Engineer: The target is an MmcQ/YjbR family DNA-binding protein from Pandoraea: MPSSIRNSLLWIFDVFERDDTFMHKRMFGAEAAYLNGRQCVAVIDRDPPWDGLLVCTSREHHASLIEEMPALRPHPVLGKWLYIPQSEIEFEAVVERVTKLVLAGDSRIGIEPKPRKPRKSVKKRASSL

The starting design is an 82-residue minibinder: QNKALKLLYELFEFSFLQNPELAERYRRFKEAGYYRNFGSEEALDEFQRLLRELEAQNEEFDSFADNAEEYLERELKKLRRQ

In silico complex, binder last:
Amino acid sequence: MPSSIRNSLLWIFDVFERDDTFMHKRMFGAEAAYLNGRQCVAVIDRDPPWDGLLVCTSREHHASLIEEMPALRPHPVLGKWLYIPQSEIEFEAVVERVTKLVLAGDSRIGIEPKPRKPRKSVKKRASSL
Amino acid sequence: QNKALKLLYELFEFSFLQNPELAERYRRFKEAGYYRNFGSEEALDEFQRLLRELEAQNEEFDSFADNAEEYLERELKKLRRQ
């Protein structure tokens, strides 16, 4: 067990562990879940607005997801992500609904990481390699 | 004080500190925050440069980082309109 602050929301990922495509990455202060190579959700146990479940989506899906789960709101920093703080009364219910959508492969949740375009900053100096 | 911004900067701190080319720049950036607002144009500019350089060294670019860059760009535009 690391001696650093442990993310107390990691239990949210328990339902993903049976999915063969599940991978999680630890970031500073956050844990992100990937299914089928898509970044789907993150959990953070810090101060608001970094204190709950973050749902990786795009802006065109905000209205339909919020209609289904009215306690979700756009994240104030990560504007394409939706967010519910763990202090919300509906937190556990929204977590359950979101994780079911993710496991079902709902097309509104999950963004494939993009390959970074290589900078050709050495194209004039690449002759030395 | 912009608490959301400060926490955003700290989310990437571990990655910066493990990067030999960026670690000292990141430490200076964080130290300067004690004298200047982390939401200042200078702070947003420097963090944007740090993040772009960190990501240039990675083969992948996830939604988390993409949204952080988008946020920084919007905040810079707001400051420049004033």
């Amino acid at each position: 067990m690391p001696s650093s602050i442990r993310n107390s929301l990691l239990w949210i990922f328990d339902v993903f562990e049976r999915d063969d495509t599940f991978m999680h990455k630890r970031m500073f202060g956050a844990e992100a879940a990937y299914l089928n190579g898509r970044q789907c959700v993150a959990v953070i146990d810090r101060d608001p607005p970094w204190d709950g479940l973050l749902v990786c989506t795009s802006r065109e899906h905000h209205a339909s997801l919020i209609e289904e789960m009215p306690a979700l709101r756009p994240h104030p920093v990560l504007g394409k992500w939706l967010y519910i703080p763990q202090s919300e009364i509906e937190f556990e219910a929204v977590v359950e609904r979101v994780t079911k959508l993710v496991l079902a492969g709902d097309s509104r949740i999950g963004i494939e990481p993009k390959p970074r375009k290589p900078r050709k900053s050495v194209k004039k100096r690449a002759s030395s390699l | 004080q912009n608490k959301a911004l400060k926490l955003l900067y700290e989310l990437f701190e571990f990655s910066f500190l493990q990067n030999p080319e960026l670690a000292e720049r990141y430490r200076r950036f964080k130290e300067a925050g004690y004298y200047r607002n982390f939401g200042s144009e200078e702070a947003l500019d420097e963090f944007q440069r740090l993040l772009r350089e960190l990501e240039a060294q990675n083969e992948e670019f996830d939604s988390f980082a993409d949204n952080a860059e988008e946020y920084l760009e919007r905040e810079l535009k707001k400051l420049r309109r004033q």

Where do they meet?

Analyst: Mostly on target loops. The binder's first helix lies against target Phe28, Trp50 and Val77, and its fourth against Met27, Leu78, Lys80 and Trp81. The binder loop before that helix follows the target from Pro113 to Arg116. All structures and binding changes here are computed, not measured.

Engineer: The first trial is L8K+E60R. Binder Leu8 rests on target Trp50 and Val77, and binder Glu60 on Pro113. What is the expected outcome?

Analyst: Probably diminished binding, so the start remains the running best. The variant has no reliable placement to explain why. A charge against nonpolar side chains could be costly, as could arginine near a basic target stretch.

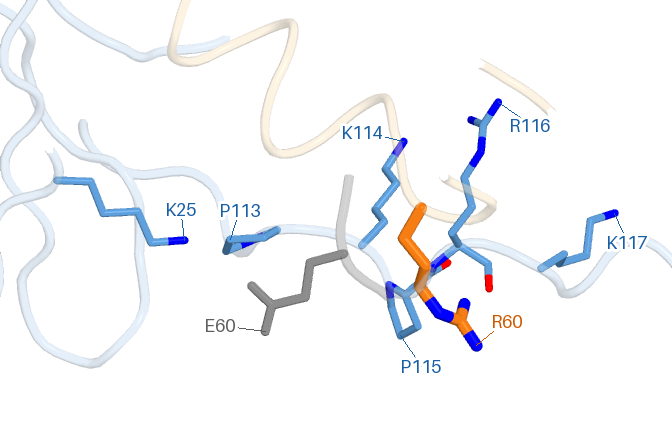
E60R with the variant laid onto the earlier pose, showing the old side chain in gray, the new in orange, and target residues including Lys25, Pro113 and Arg116 in blue. Only one of the repeated predictions is pictured each time, with dashes for its possible hydrogen bonds; the text counts only contacts that most of the models share.

Engineer: Binder Ser63 hydrogen-bonds to target Gln39 and Trp81 and touches Ile111. Does S63P improve affinity?

Analyst: No, predicted affinity is steady, and the edit is not kept. The binder sits differently, with proline just grazing target Phe28. Proline cannot donate hydrogen bonds, but the new arrangement may compensate.

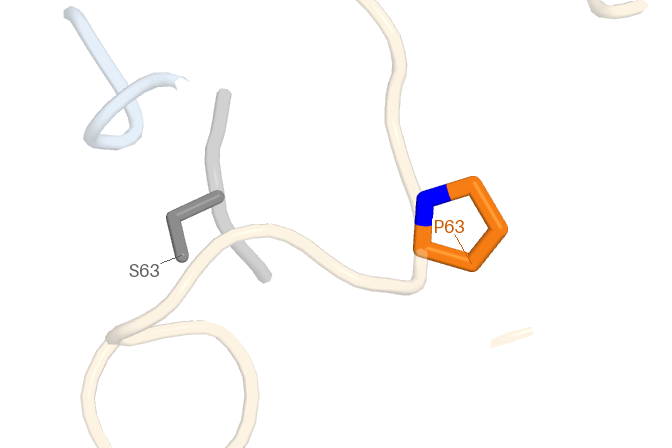
S63P with the old binder laid onto the new pose, and no target residue near enough to draw.

Engineer: Binder Phe12 brushes target Phe28, while binder Phe64 nestles against Met27, Leu78 and Trp81, its backbone bonded to Gln39. Which binds more strongly, F12I+F64E or the running best?

Analyst: The running best is predicted to. The variant's position is uncertain. I suspect the carboxylate replacing a ring in a hydrophobic patch, though that edit is not isolated.

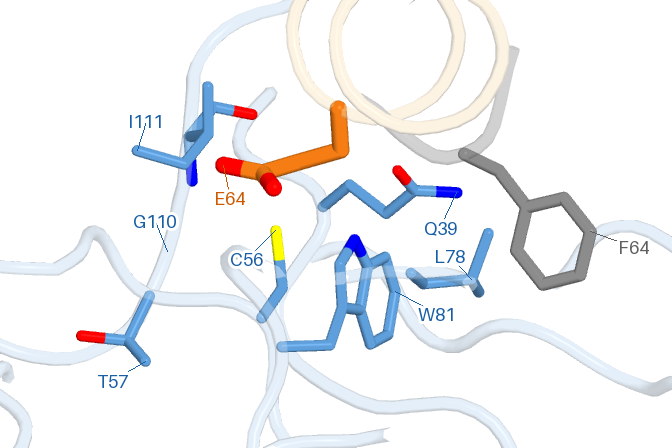
F64E with the variant laid onto the earlier pose, near target Gln39, Leu78 and Trp81.

Engineer: Is F12L+E13D+D66N harmful or helpful? Binder Phe12 and Glu13 skim target Phe28, and binder Asp66 forms a salt bridge with Lys80.

Analyst: Harmful, by prediction, and again no dependable pose emerges. Asparagine lacks the charge for that bridge, and aspartate is a poorer helix former than glutamate. Losing the ring at binder position 12 might also matter.

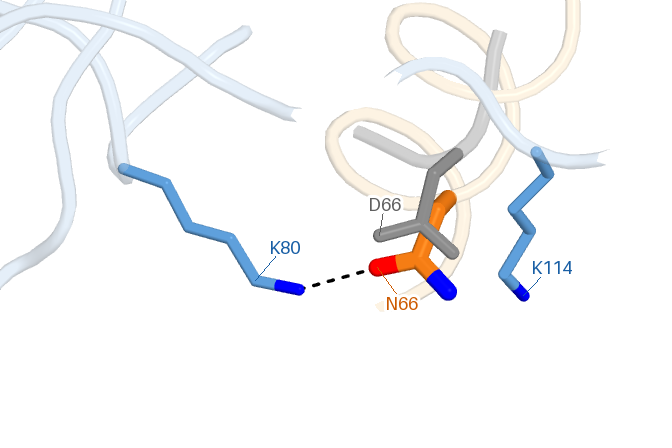
D66N beside target Lys80 and Lys114.

Engineer: Binder Glu10 leans on target Phe28 and pairs with Arg46. Does E10D gain or lose affinity?

Analyst: Neither; computed affinity is conserved, and the start stays. The shorter aspartate hardly reaches either partner, and binder Asp66 loses its bridge to target Lys80. Those salt bridges seem to contribute little.

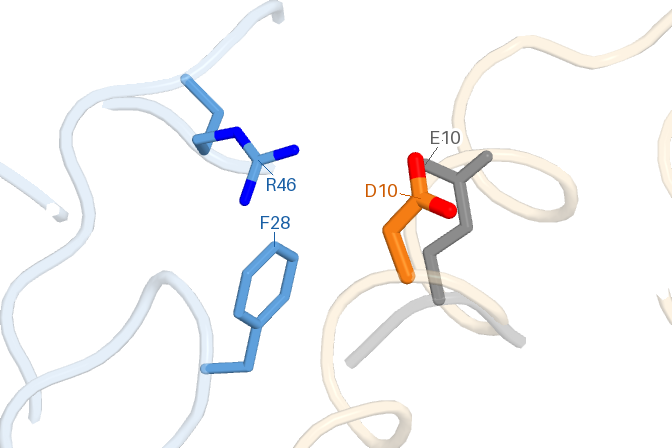
E10D beside target Phe28 and Arg46.

Engineer: Binder Phe14 also lies against target Phe28. What should we expect from F14L?

Analyst: Probably unchanged binding, so it is left behind. Leucine makes only a glancing contact with target Arg26, which suggests the original ring contact is dispensable.

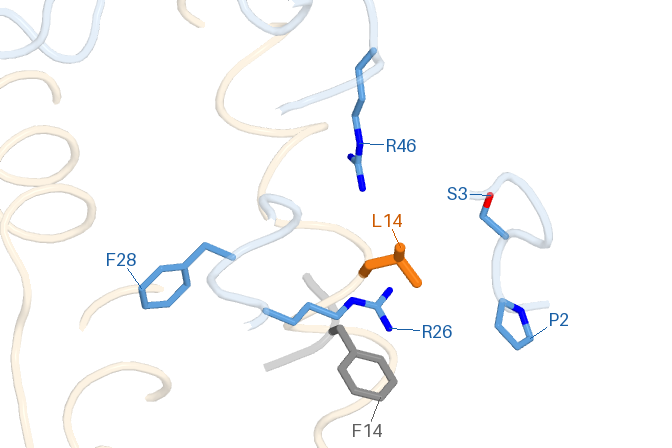
F14L with nearby target residues including Arg26, Phe28 and Arg46.

Engineer: In the binder loop, Glu59 shares a backbone hydrogen bond with target Arg116. Does E59D raise affinity?

Analyst: No, modelled affinity holds level, and the running best stands. Aspartate retains the charge and the backbone bond, which may be why. Binder Phe14 comes away from target Phe28 at no evident cost.

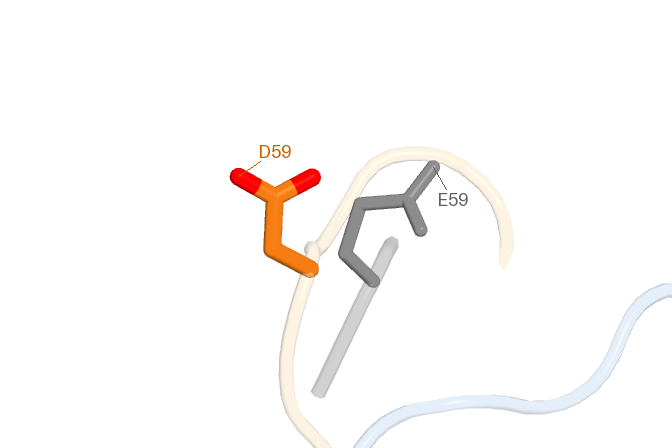
E59D, with no target residue within drawing range.

Engineer: Rank A68M+E69L against the running best. Binder Ala68 lightly contacts target Leu78, and binder Glu69 grazes Arg116.

Analyst: They look equivalent in the predictions, so neither edit stays. Methionine reaches target Trp50 and Leu78, while leucine finds no lasting partner. The pose shifts, bringing binder Phe12 and Phe64 onto target Phe28 but breaking the Arg46 salt bridge and a hydrogen bond to Gly79. Gains and losses may cancel.

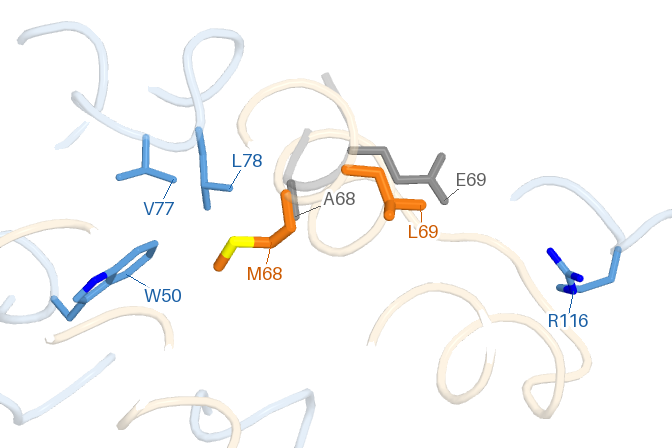
A68M+E69L with target Trp50, Val77, Leu78 and Arg116.

Engineer: Binder Ala4 touches target Pro49 and bonds through its backbone to Trp50. Binder Arg52 brushes target Arg116, which forms a salt bridge with binder Glu55. Does A4I+R52H+E55D help or harm?

Analyst: Neither, apparently, in the model, and the start remains. The new residues only skim target Val77, Arg119 and Arg116, respectively. In a shifted pose, binder Phe12 and Phe64 replace Phe14 against target Phe28, perhaps offsetting the lost polar contacts.

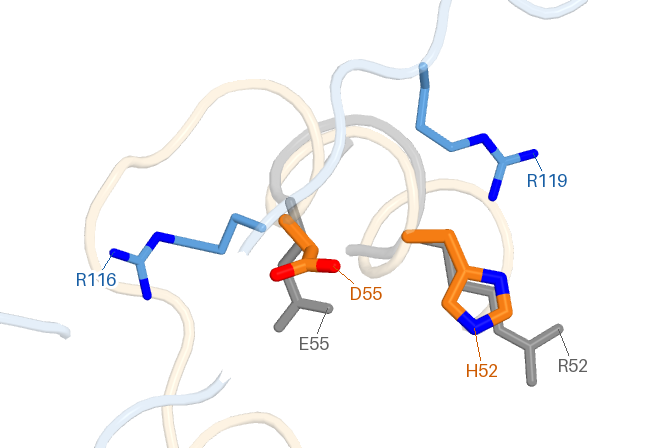
E55D and R52H near target Arg116 and Arg119.

Engineer: Back to binder Glu59 and its backbone bond with target Arg116. Does E59Q gain or lose affinity?

Analyst: It gains predicted affinity and becomes the running best. Glutamine only brushes target Pro115 and Arg116, while binder Phe64 now reaches Ala42. Since aspartate made no difference, removing the charge may help the loop settle, but the local contacts do not explain the gain.

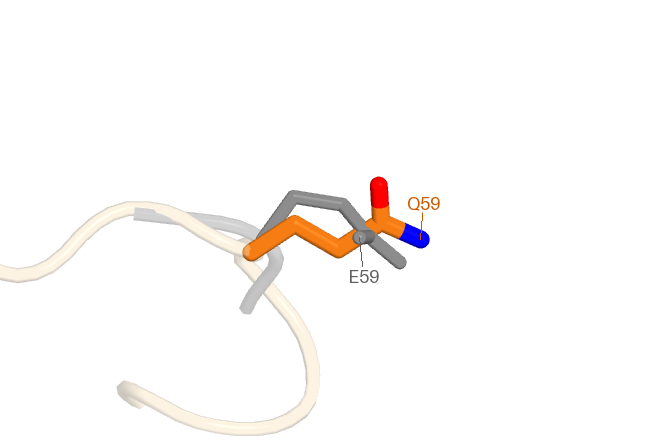
E59Q, with no target residue close enough to show.

Engineer: In this design, binder Lys3 pairs with target Asp47, binder Leu7 lies against Arg46, Asp47 and Trp50, and binder Glu70 pairs with target Arg59. What is expected of K3F+L7H+E70I?

Analyst: Probably weaker binding, so E59Q alone continues. Phenylalanine and histidine meet target Trp50, histidine also bonds to His75, and isoleucine has no stable contact. Both salt bridges go, and the shifted pose pulls binder Ala4 and Leu8 off target Trp50. It also puts binder Glu10 near the like charge of target Asp47. Any of these could hurt.

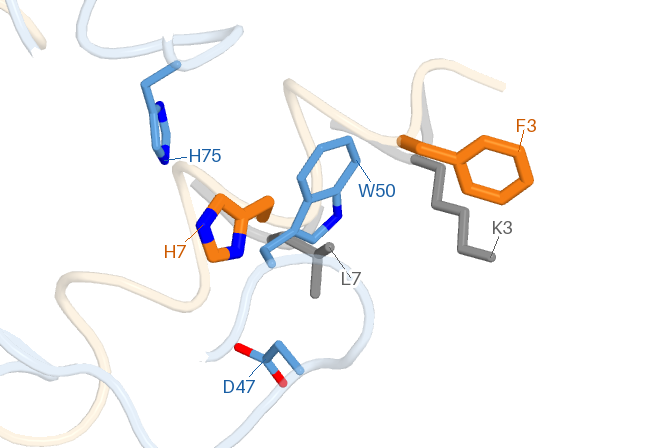
L7H and K3F with the old binder laid onto the new pose, near target Asp47, Trp50 and His75.

Engineer: Binder Glu60 pairs with target Lys25 and touches Pro113. Binder Phe61 lies along target Lys114, bonded backbone to backbone. Binder Asn67 contacts target Leu78 and Lys80 and bonds to the backbone of Gly79 and Lys80. Does E60Q+F61E+N67Q improve affinity?

Analyst: Yes, predicted affinity improves, and all three join the running best. Binder Gln60 gives up the salt bridge but makes a backbone bond to target Arg116. Binder Glu61 keeps its hold on target Lys114 and adds Arg116, while binder Gln67 preserves asparagine's contacts. An acid plausibly suits that basic stretch, though no edit can take sole credit.

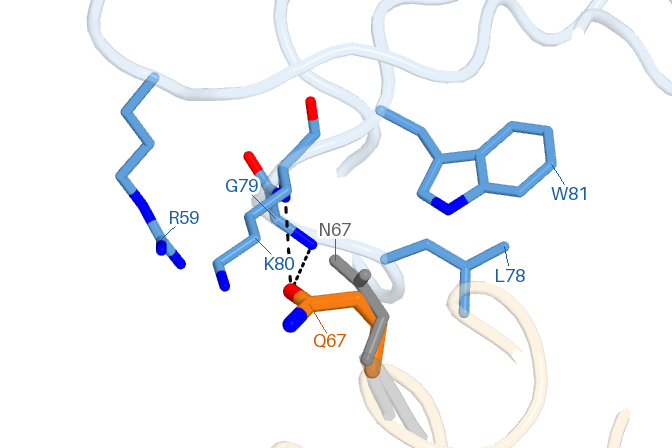
N67Q with target Arg59, Leu78, Gly79, Lys80 and Trp81.

Engineer: Binder Leu7 still rests against target Arg46, Asp47 and Trp50. How does L7K rank against the running best?

Analyst: The running best is expected to bind more strongly, so leucine stays. Lysine touches target Asp47 and Pro49 but leaves Trp50, and binder Glu10 loses its bridge to target Arg46. Leucine's neutral, branched shape probably fits better, despite the nearby acid.

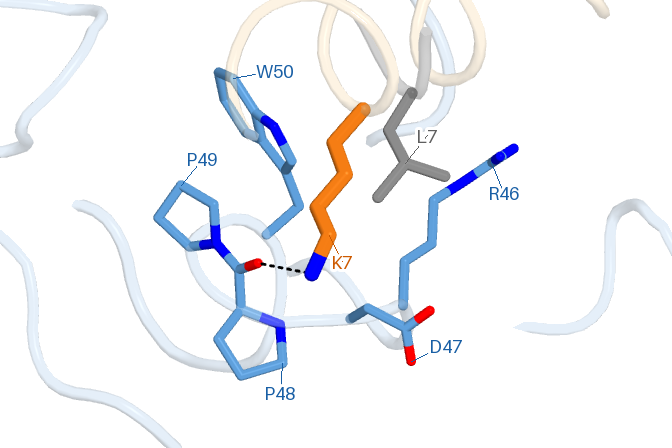
L7K beside the target loop from Arg46 to Trp50.

Engineer: Is F14V harmful or helpful, with binder Phe14 against target Phe28?

Analyst: Neither, as modelled, and it is not adopted. Valine has no consistent target contact. Together with the leucine result, this suggests binder position 14 carries little of the interface.

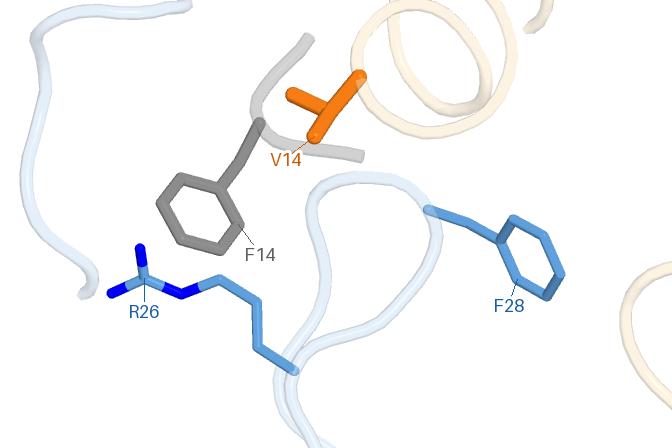
F14V near target Arg26 and Phe28.

Engineer: Binder Leu11 touches target Gly29, Ile44 and Trp50, with a backbone bond to Phe28. Binder Glu55 lies against target Arg116 and bonds to it through the backbone. Does L11F+E55S gain or lose affinity?

Analyst: It gains affinity in the predictions, and both edits carry forward. The ring spans target Phe28, Gly29, Ala30, Ile44 and Trp50, and the backbone bond moves to Gly29. Serine keeps the bond to Arg116. The pose shifts, setting binder Phe12 against target Phe28. Fuller filling of the hydrophobic patch is a likely reason, although serine may contribute.

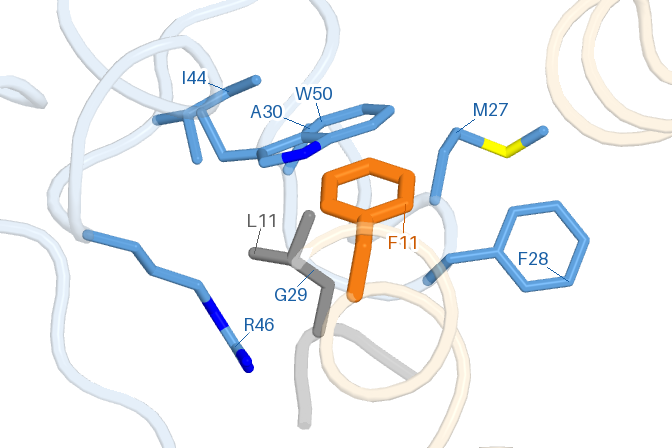
L11F among target residues including Phe28, Gly29, Ala30, Ile44 and Trp50.

Engineer: Binder Leu7 now touches target Asp47, binder Glu53 has no regular partner, and binder Phe64 contacts target Met27, Phe28, Ala30, Leu78 and Trp81. What is the outlook for L7V+E53Q+F64L?

Analyst: Probably greatly diminished binding, so none is kept. Valine meets target Trp50 and glutamine stays unengaged. Binder Leu64 retains only target Leu78 and Trp81, and binder Ser63 slips off Trp81. An underfilled pocket seems plausible, but valine could share the blame.

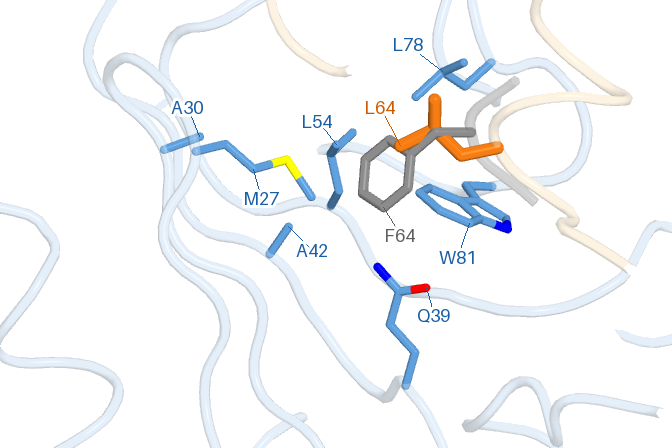
F64L with target residues including Met27, Ala30, Leu78 and Trp81.

Engineer: Binder Phe11 occupies the patch between target Phe28, Ile44 and Trp50. Binder Glu61 bonds to the backbone of target Lys114, and binder Asp62 touches Phe28. Does F11Y+E61K+D62E improve affinity?

Analyst: No, predicted affinity drops sharply, and the running best holds. Tyrosine bonds to the backbone of target Met27 and Phe28 but loses Gly29. Lysine lies along target Lys114, Pro115 and Arg116 without the backbone bond, and glutamate touches Met27 and Phe28. Charge repulsion or an awkwardly buried hydroxyl could outweigh the added contacts.

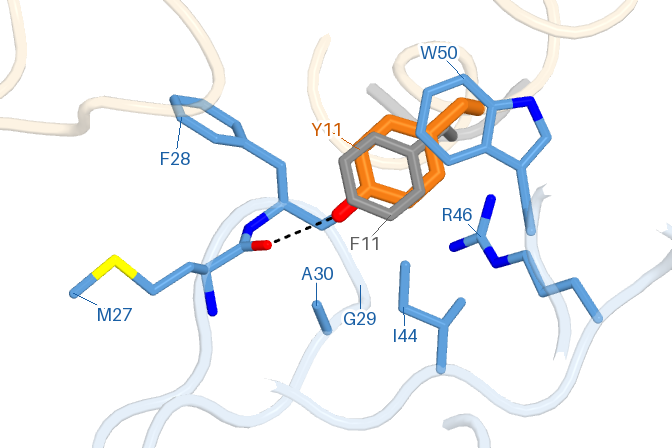
F11Y among target residues including Met27, Phe28, Gly29, Ile44 and Trp50.

Engineer: Binder Leu51 makes no persistent target contact, and binder Tyr71 rests on target Val77. Which binds more strongly, L51F+Y71F or the running best?

Analyst: The running best, by a wide predicted margin. Binder Phe51 stays clear of the target, and Phe71 only grazes target Val77. Binder Leu8 leaves target Trp50, and binder Phe11 loses its bond to Gly29. Extra bulk within the binder or the missing hydroxyl may displace the first helix, though the cause is unresolved.

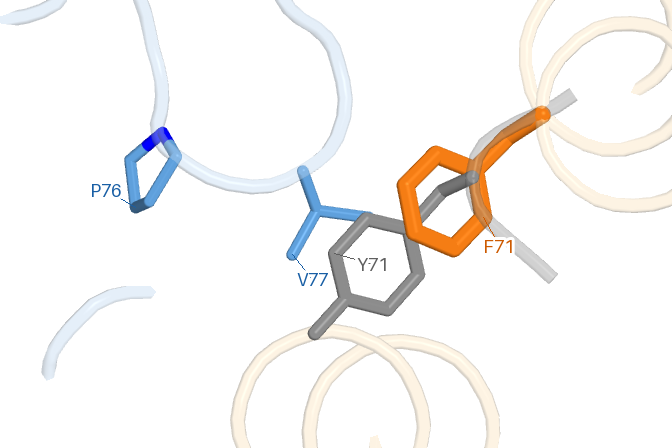
Y71F beside target Pro76 and Val77.

Engineer: Which design is best overall?

Analyst: The one carrying L11F+E55S+E59Q+E60Q+F61E+N67Q. It is predicted to bind far better than the start, with a confidently modelled interface: QNKALKLLYEFFEFSFLQNPELAERYRRFKEAGYYRNFGSEEALDEFQRLLRELSAQNQQEDSFADQAEEYLERELKKLRRQ

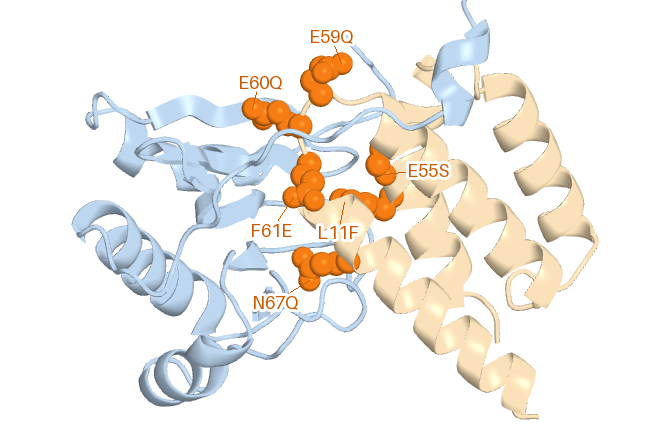
The whole final complex, with the target pale blue, the binder pale orange, and side chains that differ from the start as orange spheres.

Engineer: What does this target want from a binder?

Analyst: The predictions favor phenylalanines at binder positions 11 and 64. The first covers target Phe28, Ala30, Ile44 and Trp50, and the second sits among Met27, Phe28, Leu78 and Trp81. Around them, binder Leu7 meets target Asp47, Leu8 meets Trp50, Phe12 meets Phe28, and Tyr71 meets Val77.

Along target Lys114 to Arg116, they favor backbone hydrogen bonds, with serine at binder position 55, glutamines at 59 and 60, and glutamate at 61. Binder Gln67 supplies an amide for the backbone of target Gly79 and Lys80. Binder position 14 looks tolerant, and several starting salt bridges seem expendable.

Avoid lysine at binder position 7. The other warnings come from combined edits and are less certain: a charge at 8, a smaller or acidic residue at 64, tyrosine at 11, positive charge at 60 or 61, and phenylalanines at 51 and 71 together.